The target is an IclR-ED domain-containing protein from a Deltaproteobacteria bacterium.

Target sequence: MALIDDPTVVASLLTQMEAQLPISAQVTPEVRHMLRARKVLIPAHRRVQIEHVMYAGDEGGIVCGLAFPGSSREAVVISLTHLRIAAAHPLANAIREYQRTRVHKLSQSR

Starting minibinder sequence: MEERLKRGSLIVDRYKTDDPEEKKKLLQEAVEKVADRFNIEKGSEEEKKFAKKLLKYLEEATKDPEEFTITINILI

Modelled complex:
Amino acid sequence: MALIDDPTVVASLLTQMEAQLPISAQVTPEVRHMLRARKVLIPAHRRVQIEHVMYAGDEGGIVCGLAFPGSSREAVVISLTHLRIAAAHPLANAIREYQRTRVHKLSQSR
Amino acid sequence: MEERLKRGSLIVDRYKTDDPEEKKKLLQEAVEKVADRFNIEKGSEEEKKFAKKLLKYLEEATKDPEEFTITINILI
């Protein structure tokens, strides 16, 4: 019973992302700042690789396991909604639509 | 966006261990904590899929160091 995500959209997007892993992404400056405050050091250019993707239920949504230079000591799992995918990537439009819809629904909740 | 980041972070405490069984236990506990945080029904197929994939990632991400940190951004 999805109140936030459409399960058909999620199933399709997860399948497509898994088939194209790893996927290059960028964390936002806000995420990098928060992680840095906790001693998790993302490079200044903020580029990361999505190496795993999984579904954390309707409440968690699509979440991504990251890799980046220096990440051998750090596991970072982050919602897909906090990642920026290059416009040229084949899945960019599908990812952006998922992100937009989920963020909108989350802003209406509660 | 910044407000959601403040609400949503989950960090598993840093641990230092050279004991493979202790590491396995700690990673299993982290997976359970994350599943509970996201209210994934215990015993469900959804929980089994999530746990299997998350544990695989955590093992790969922490295989070399004596300590690890898990950071989860949760938006509710």

All structures and binding outcomes below were computed rather than measured.

The first candidate changed the binder's L to M at position 58 and I to N at position 76. L58 had grazed target A75, and I76 had no steady partner. The binder was predicted to hold on about as tightly as the starting design, which remained the incumbent. M58 packed against target A75 and N76 hydrogen-bonded to target E59 and H82, without evident benefit.

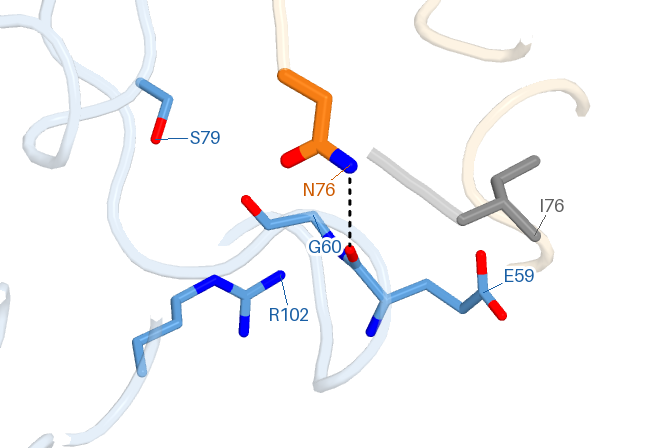
I to N at position 76 near target E59 and R102, with the old side chain overlaid in gray, the new one orange and target residues blue. Throughout, dashed lines are the polar contacts of just the one model drawn; the text goes by what most predictions agree on, which may be fewer bonds.

Next came R to G at position 7 and I to V at position 74, where neither residue had steady target contact. The modelled variant seemed no different as a binder and was set aside. The smaller residues also made no lasting contact.

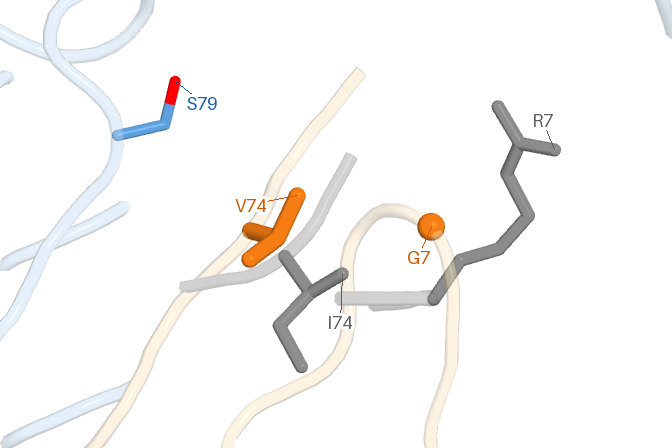
R to G at position 7 and I to V at position 74, with target S79.

The third candidate combined T to V at position 71, N to Y at position 73 and I to N at position 76. T71 and N73, in the binder's third strand, had paired backbones with target A75 and V77, while I76 lay free. Predicted binding was better, and this became the incumbent. V71 packed against target V40 and V76, Y73 against target V31, M34 and H82, and the pairing extended to target R73 and S79. N76 made only glancing contacts, so the gain probably came from a longer strand pairing flanked by buried nonpolar surface.

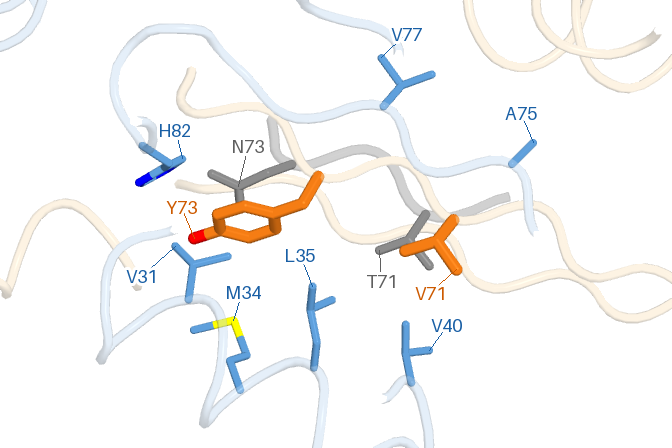
N to Y at position 73 and T to V at position 71, with target V31, M34, V40 and H82.

The following candidate carried F to L at position 38, I to L at position 40 and I to F at position 72. The old residues had rested on target G60, A56 and V77, respectively. With these replacements the computed hold tightened, and all were kept. Both leucines only brushed the target, F72 stayed on target V77, and binder Y73 reached target I78. These contacts did not clearly explain the gain.

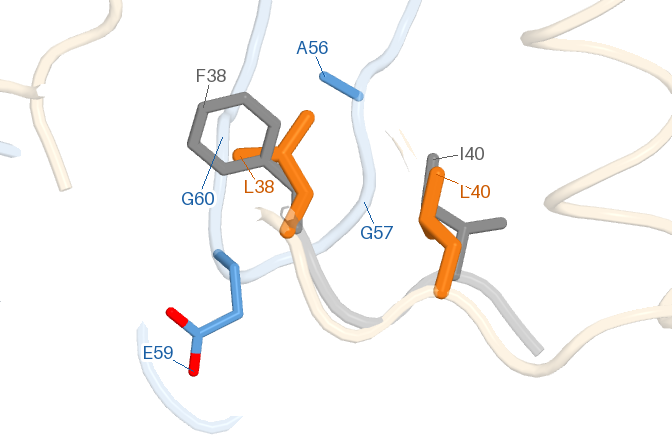
F to L at position 38 and I to L at position 40, with target A56, G57 and G60.

Then came K to G at position 6, I to V at position 74 and L to N at position 75. K6 had grazed target E30, I74 had covered target G60 and V63, and L75 had lain against target T81, H82 and L106. The set left predicted binding essentially unchanged and was dropped. V74 retained only target G60 and N75 only target H82, so thinner packing here appeared tolerable.

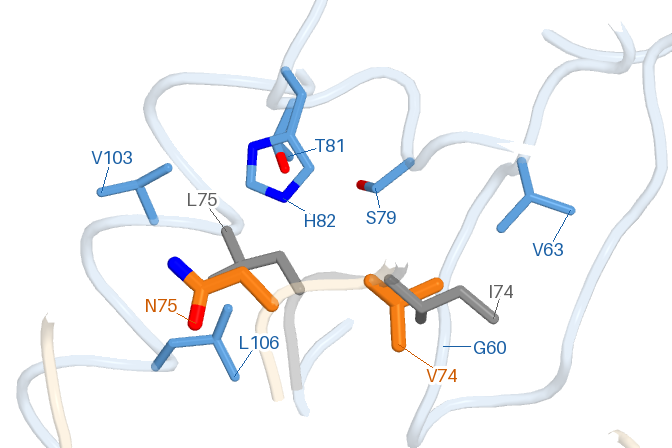
L to N at position 75 and I to V at position 74, with target G60, V63 and H82.

The sixth candidate changed K to N at position 53, Y to V at position 57 and E to F at position 67. On the binder's second helix, K53 had formed a salt bridge with target E18, while Y57 had nestled among target H52, G65, L66 and A75 to V77, hydrogen-bonding to the target backbone at L66 and V76. E67's backbone had bonded to target R73. The binder was predicted to hold on far more loosely than the incumbent. V57 reached only target H52, and the salt bridge and those hydrogen bonds vanished. Losing the tyrosine was plausibly a major cost, though it was not tested alone.

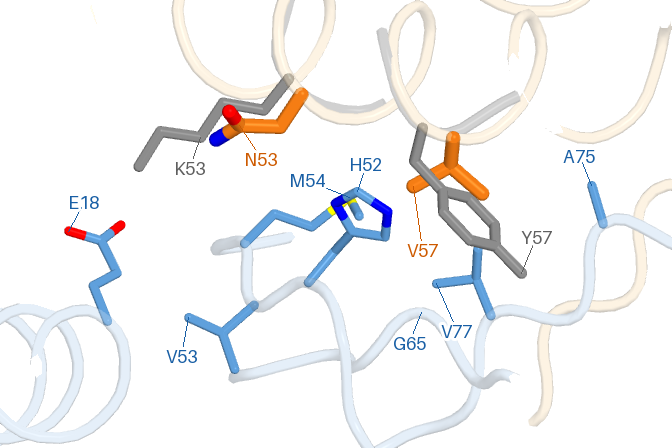
Y to V at position 57 and K to N at position 53, with target E18, H52 and M54.

Another candidate joined R to D at position 4, R to I at position 14 and L to Y at position 38. R4 had touched target S107, R14 had hydrogen-bonded to the backbone of target R38 and K39, and L38 had skimmed target A56, E59 and G60. In the model, this seemed a weaker binder. Y38 packed against target A56 and G60, but D4 and I14 made no steady contact, suggesting that the lost arginines outweighed the added packing.

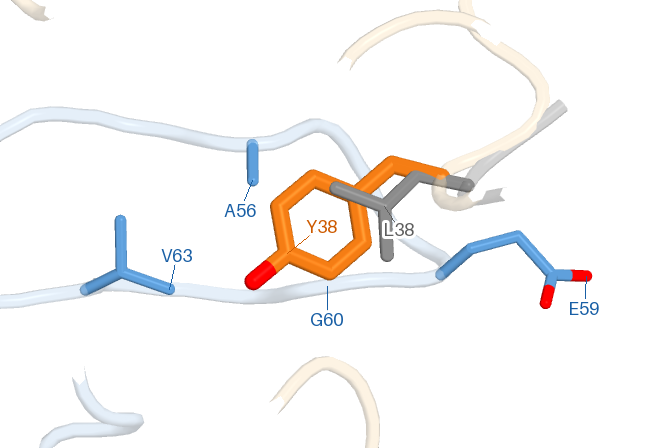
L to Y at position 38, with target A56, E59 and G60.

R to D at position 4 returned with E to Y at position 46 and E to W at position 67. R4 had met target S107, E46 had grazed target Y55 and G57, and E67's backbone had bonded to target R73. Computed binding was worse than the incumbent's. Y46 packed and hydrogen-bonded at target Y55 and G57, W67 traded the backbone bond for packing, and D4 again lost contact. Extra aromatic surface apparently could not cover the losses.

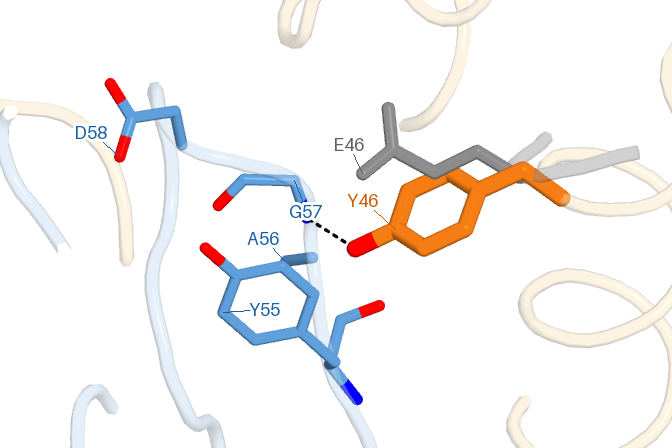
E to Y at position 46, with target Y55 and G57.

The ninth candidate had M to Q at position 1, R to W at position 4 and D to Y at position 64. M1 had been unengaged, R4 against target S107, and D64 just touching target S72. The predicted hold stayed about level, so the incumbent stood. W4 spread across target V103, L106 and S107, perhaps making up for the arginine, while Q1 and Y64 found no partner.

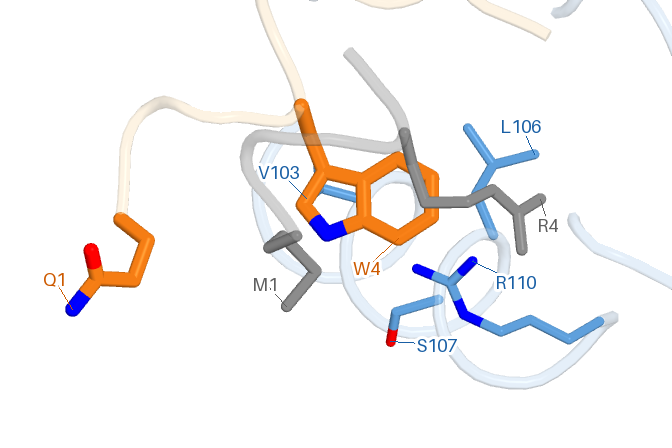
R to W at position 4 and M to Q at position 1, with target V103, L106 and S107.

Next were M to S at position 1, R to G at position 7 and K to E at position 48, all at sites without steady target contact. Together they improved predicted binding and were carried forward. G7's backbone bonded to target H82, binder E3 formed a salt bridge with target R38, and binder L5 and L10 settled on target M34. Glycine may have let the loop fit more closely, although it had brought no gain in the second candidate's different setting.

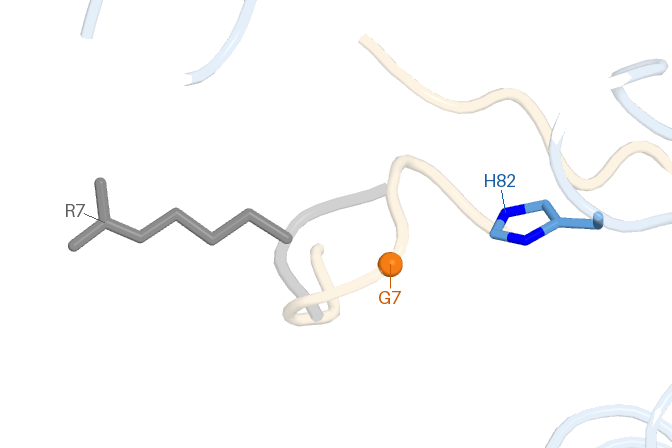
R to G at position 7, with target H82.

The eleventh candidate changed R to Q at position 14, E to I at position 46 and Y to E at position 73. R14 had bonded to the backbone of target R38, E46 had brushed target Y55 and G57, and Y73 had covered target V31, M34, I78 and H82. The binder was expected to hold on more loosely than the incumbent. I46 met target Y55, Q14 lost contact, and E73 kept its strand pairing but left target V31 and M34. A carboxylate probably suited that nonpolar patch poorly.

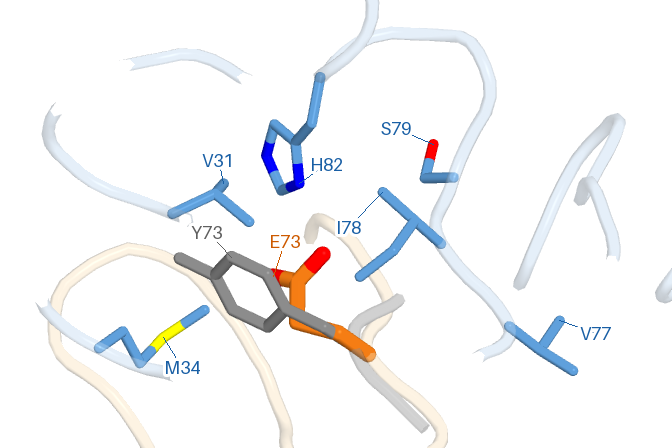
Y to E at position 73, with target V31, M34 and H82.

Then came R to K at position 4, R to S at position 14 and L to R at position 58. R4 had sat near the like-charged target R110, R14 had bonded to target R38, and L58 had grazed target A75. The modelled variant seemed a far weaker binder. K4 and S14 had no steady partners, R58 lay against target A75, and binder G7 lost its bond to target H82. Serine was presumably too short to stand in for R14, but the contacts did not explain so large a drop.

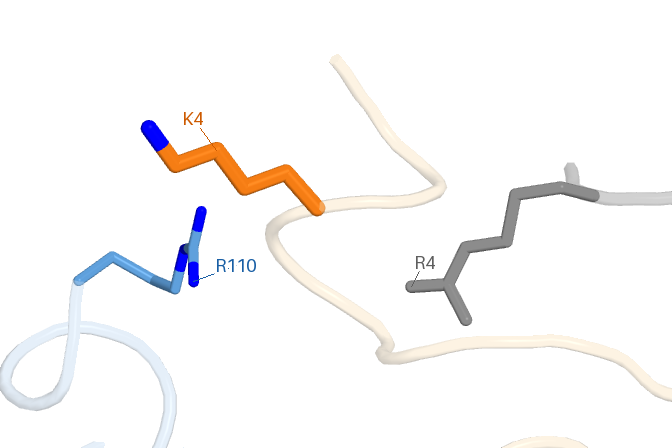
R to K at position 4, with target R110.

A further candidate combined R to Y at position 4, F to D at position 68 and L to Y at position 75. R4 had neighboured target R110, F68 had rested on target R73, and L75 had packed against target T81, H82 and L106, with backbone bonds to target S79 and R102. Predicted binding was far worse than the incumbent's. Y4 and D68 were unengaged, while Y75 shifted toward target V31 and M34 and lost those bonds. Its ring may have displaced binder L5 and L10, which both left target M34.

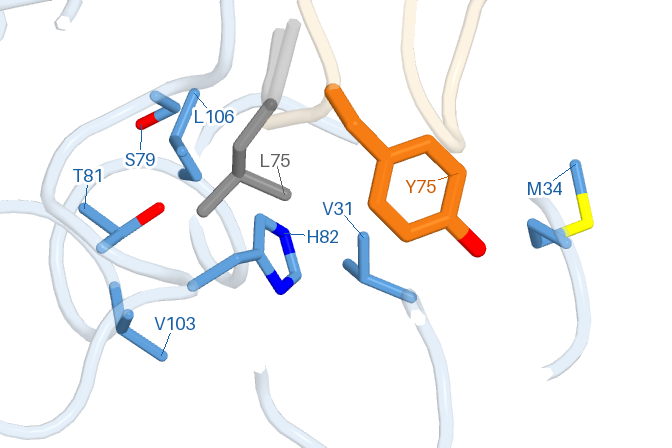
L to Y at position 75, with target V31, M34 and H82.

The fourteenth candidate carried E to Y at position 60, I to W at position 70 and L to K at position 75. E60 had hydrogen-bonded to target H52, I70 had skimmed target A75, and L75 had occupied its site by target T81, H82 and L106. With these replacements the computed hold loosened. All three new residues made only glancing contacts, so lost hydrogen bonds and packing were the likely cause.

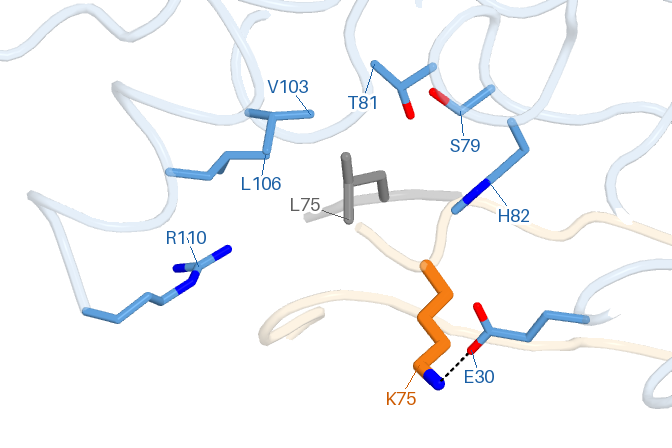
L to K at position 75, with target T81, H82 and L106.

Next came K to R at position 6, L to K at position 10 and R to D at position 14. K6 had been free, L10 had lain on target M34 and R38, and R14 had bonded to the latter's backbone. The set weakened predicted binding. R6 and K10 had no steady contact, and D14 merely brushed target R38. Aspartate's side chain cannot donate a hydrogen bond as arginine's does, and lysine suits nonpolar packing less than leucine, so either could have mattered.

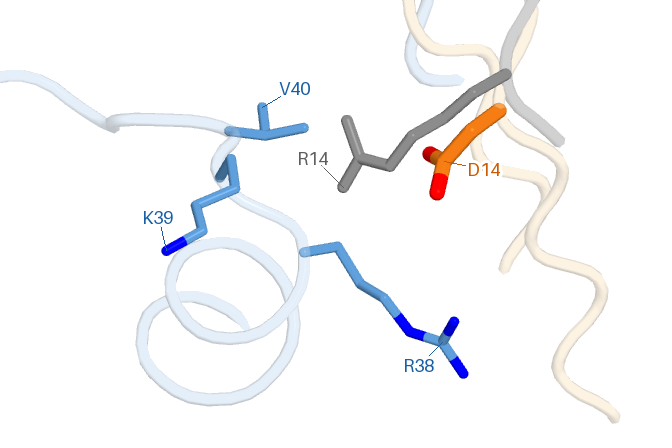
R to D at position 14, with target R38, K39 and V40.

The sixteenth candidate paired T to V at position 62 with L to N at position 75. T62 had grazed target A75, and L75 still lay against target T81, H82 and L106. The binder was predicted to hold on more tightly and became the incumbent. V62 packed against target E74 and A75, while N75 kept the backbone bonds and added hydrogen bonds to target T81 and R110. N75 had made none of these bonds in the fifth candidate, so any benefit from it probably depended on its surroundings.

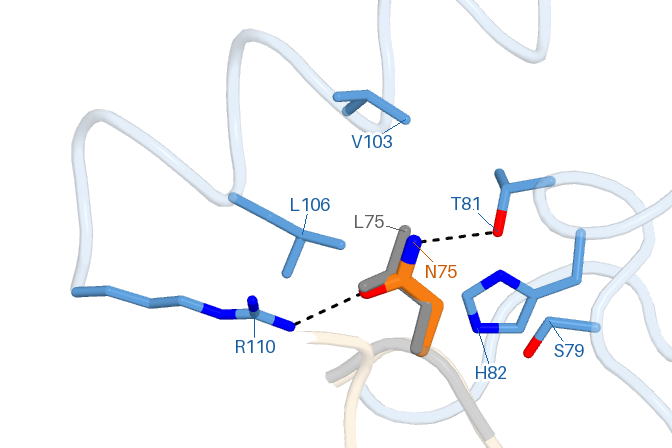
L to N at position 75, with target T81, H82 and R110.

Another candidate changed K to A at position 53, Y to H at position 57 and V to A at position 62. K53 had paired with target E18, Y57 had filled the site around target H52 and L66, and V62 had met target E74 and A75. As modelled, it seemed a weaker binder. H57 preserved the hydrogen bonds to the target backbone but packed less widely, A53 lost the salt bridge, and A62 lost contact. Those hydrogen bonds alone were apparently insufficient.

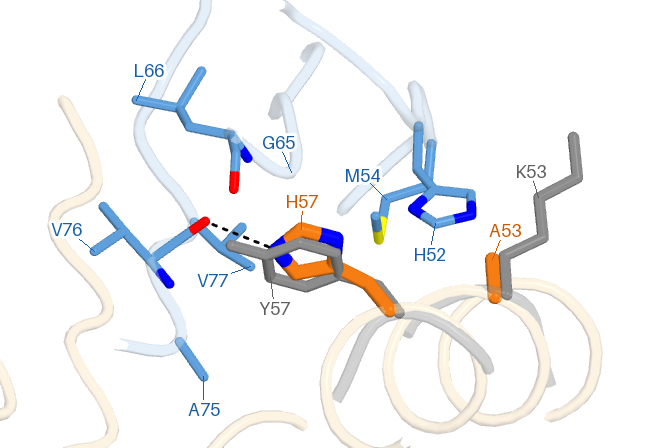
Y to H at position 57 and K to A at position 53, with target H52, M54, L66 and V76.

The eighteenth candidate had Y to L at position 57, E to Q at position 60 and N to E at position 76. Y57 had bonded to target L66 and V76, E60 had bonded to target H52, and N76 had touched target E59. Computed binding was worse than the incumbent's. Q60 kept its bond, whereas L57 packed against target H52, M54 and V77 without hydrogen bonding. The missing hydroxyl probably mattered, and charge repulsion may explain why E76 left target E59.

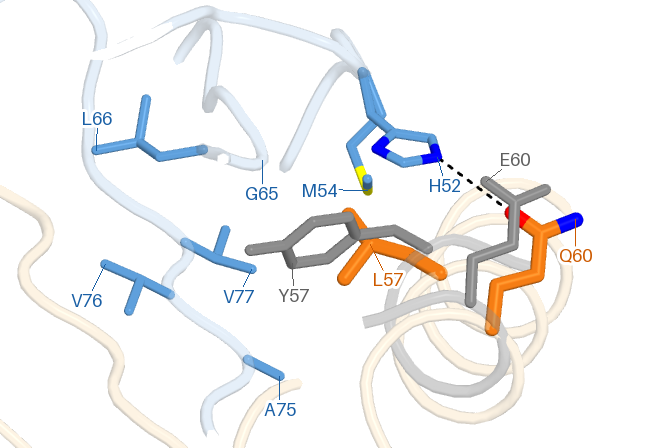
Y to L at position 57 and E to Q at position 60, with target H52, M54 and V77.

The best design overall was the sixteenth candidate, which also carried the replacements of the third, fourth and tenth. It was predicted to bind far better than the start, with a confidently modelled interface.

Final sequence: SEERLKGGSLIVDRYKTDDPEEKKKLLQEAVEKVADRLNLEKGSEEEEKFAKKLLKYLEEAVKDPEEFTIVFYINN

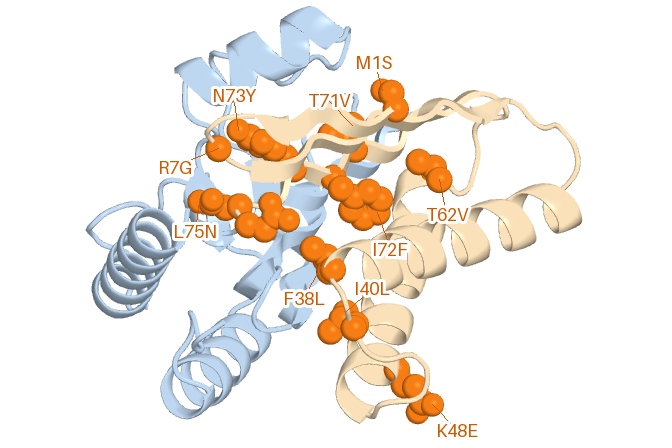
The final complex, with the target pale blue, the binder pale orange and side chains that differ from the start as orange spheres.

Against this target, the predictions favored a binder strand, positions 69 to 73, paired with the target backbone from R73 to S79. They favored a compact nonpolar side chain at binder position 71 and an aromatic one at 73, facing target V31 and M34. On the binder's second helix, they favored Y57 for both packing and hydrogen bonding, a positive charge at 53 opposite target E18, a hydrogen-bonding side chain at 60 and valine at 62. Around this core, the preferred binder had a flexible G7, nonpolar L10 and F68, a long hydrogen-bond donor in R14, and a small polar N75.

The predictions disfavored candidates that shrank binder Y57, replaced binder R14, or placed an acid at binder position 4, 68 or 73, or tyrosine or lysine at 75. Because replacements always came in groups, each of these preferences remains an inference.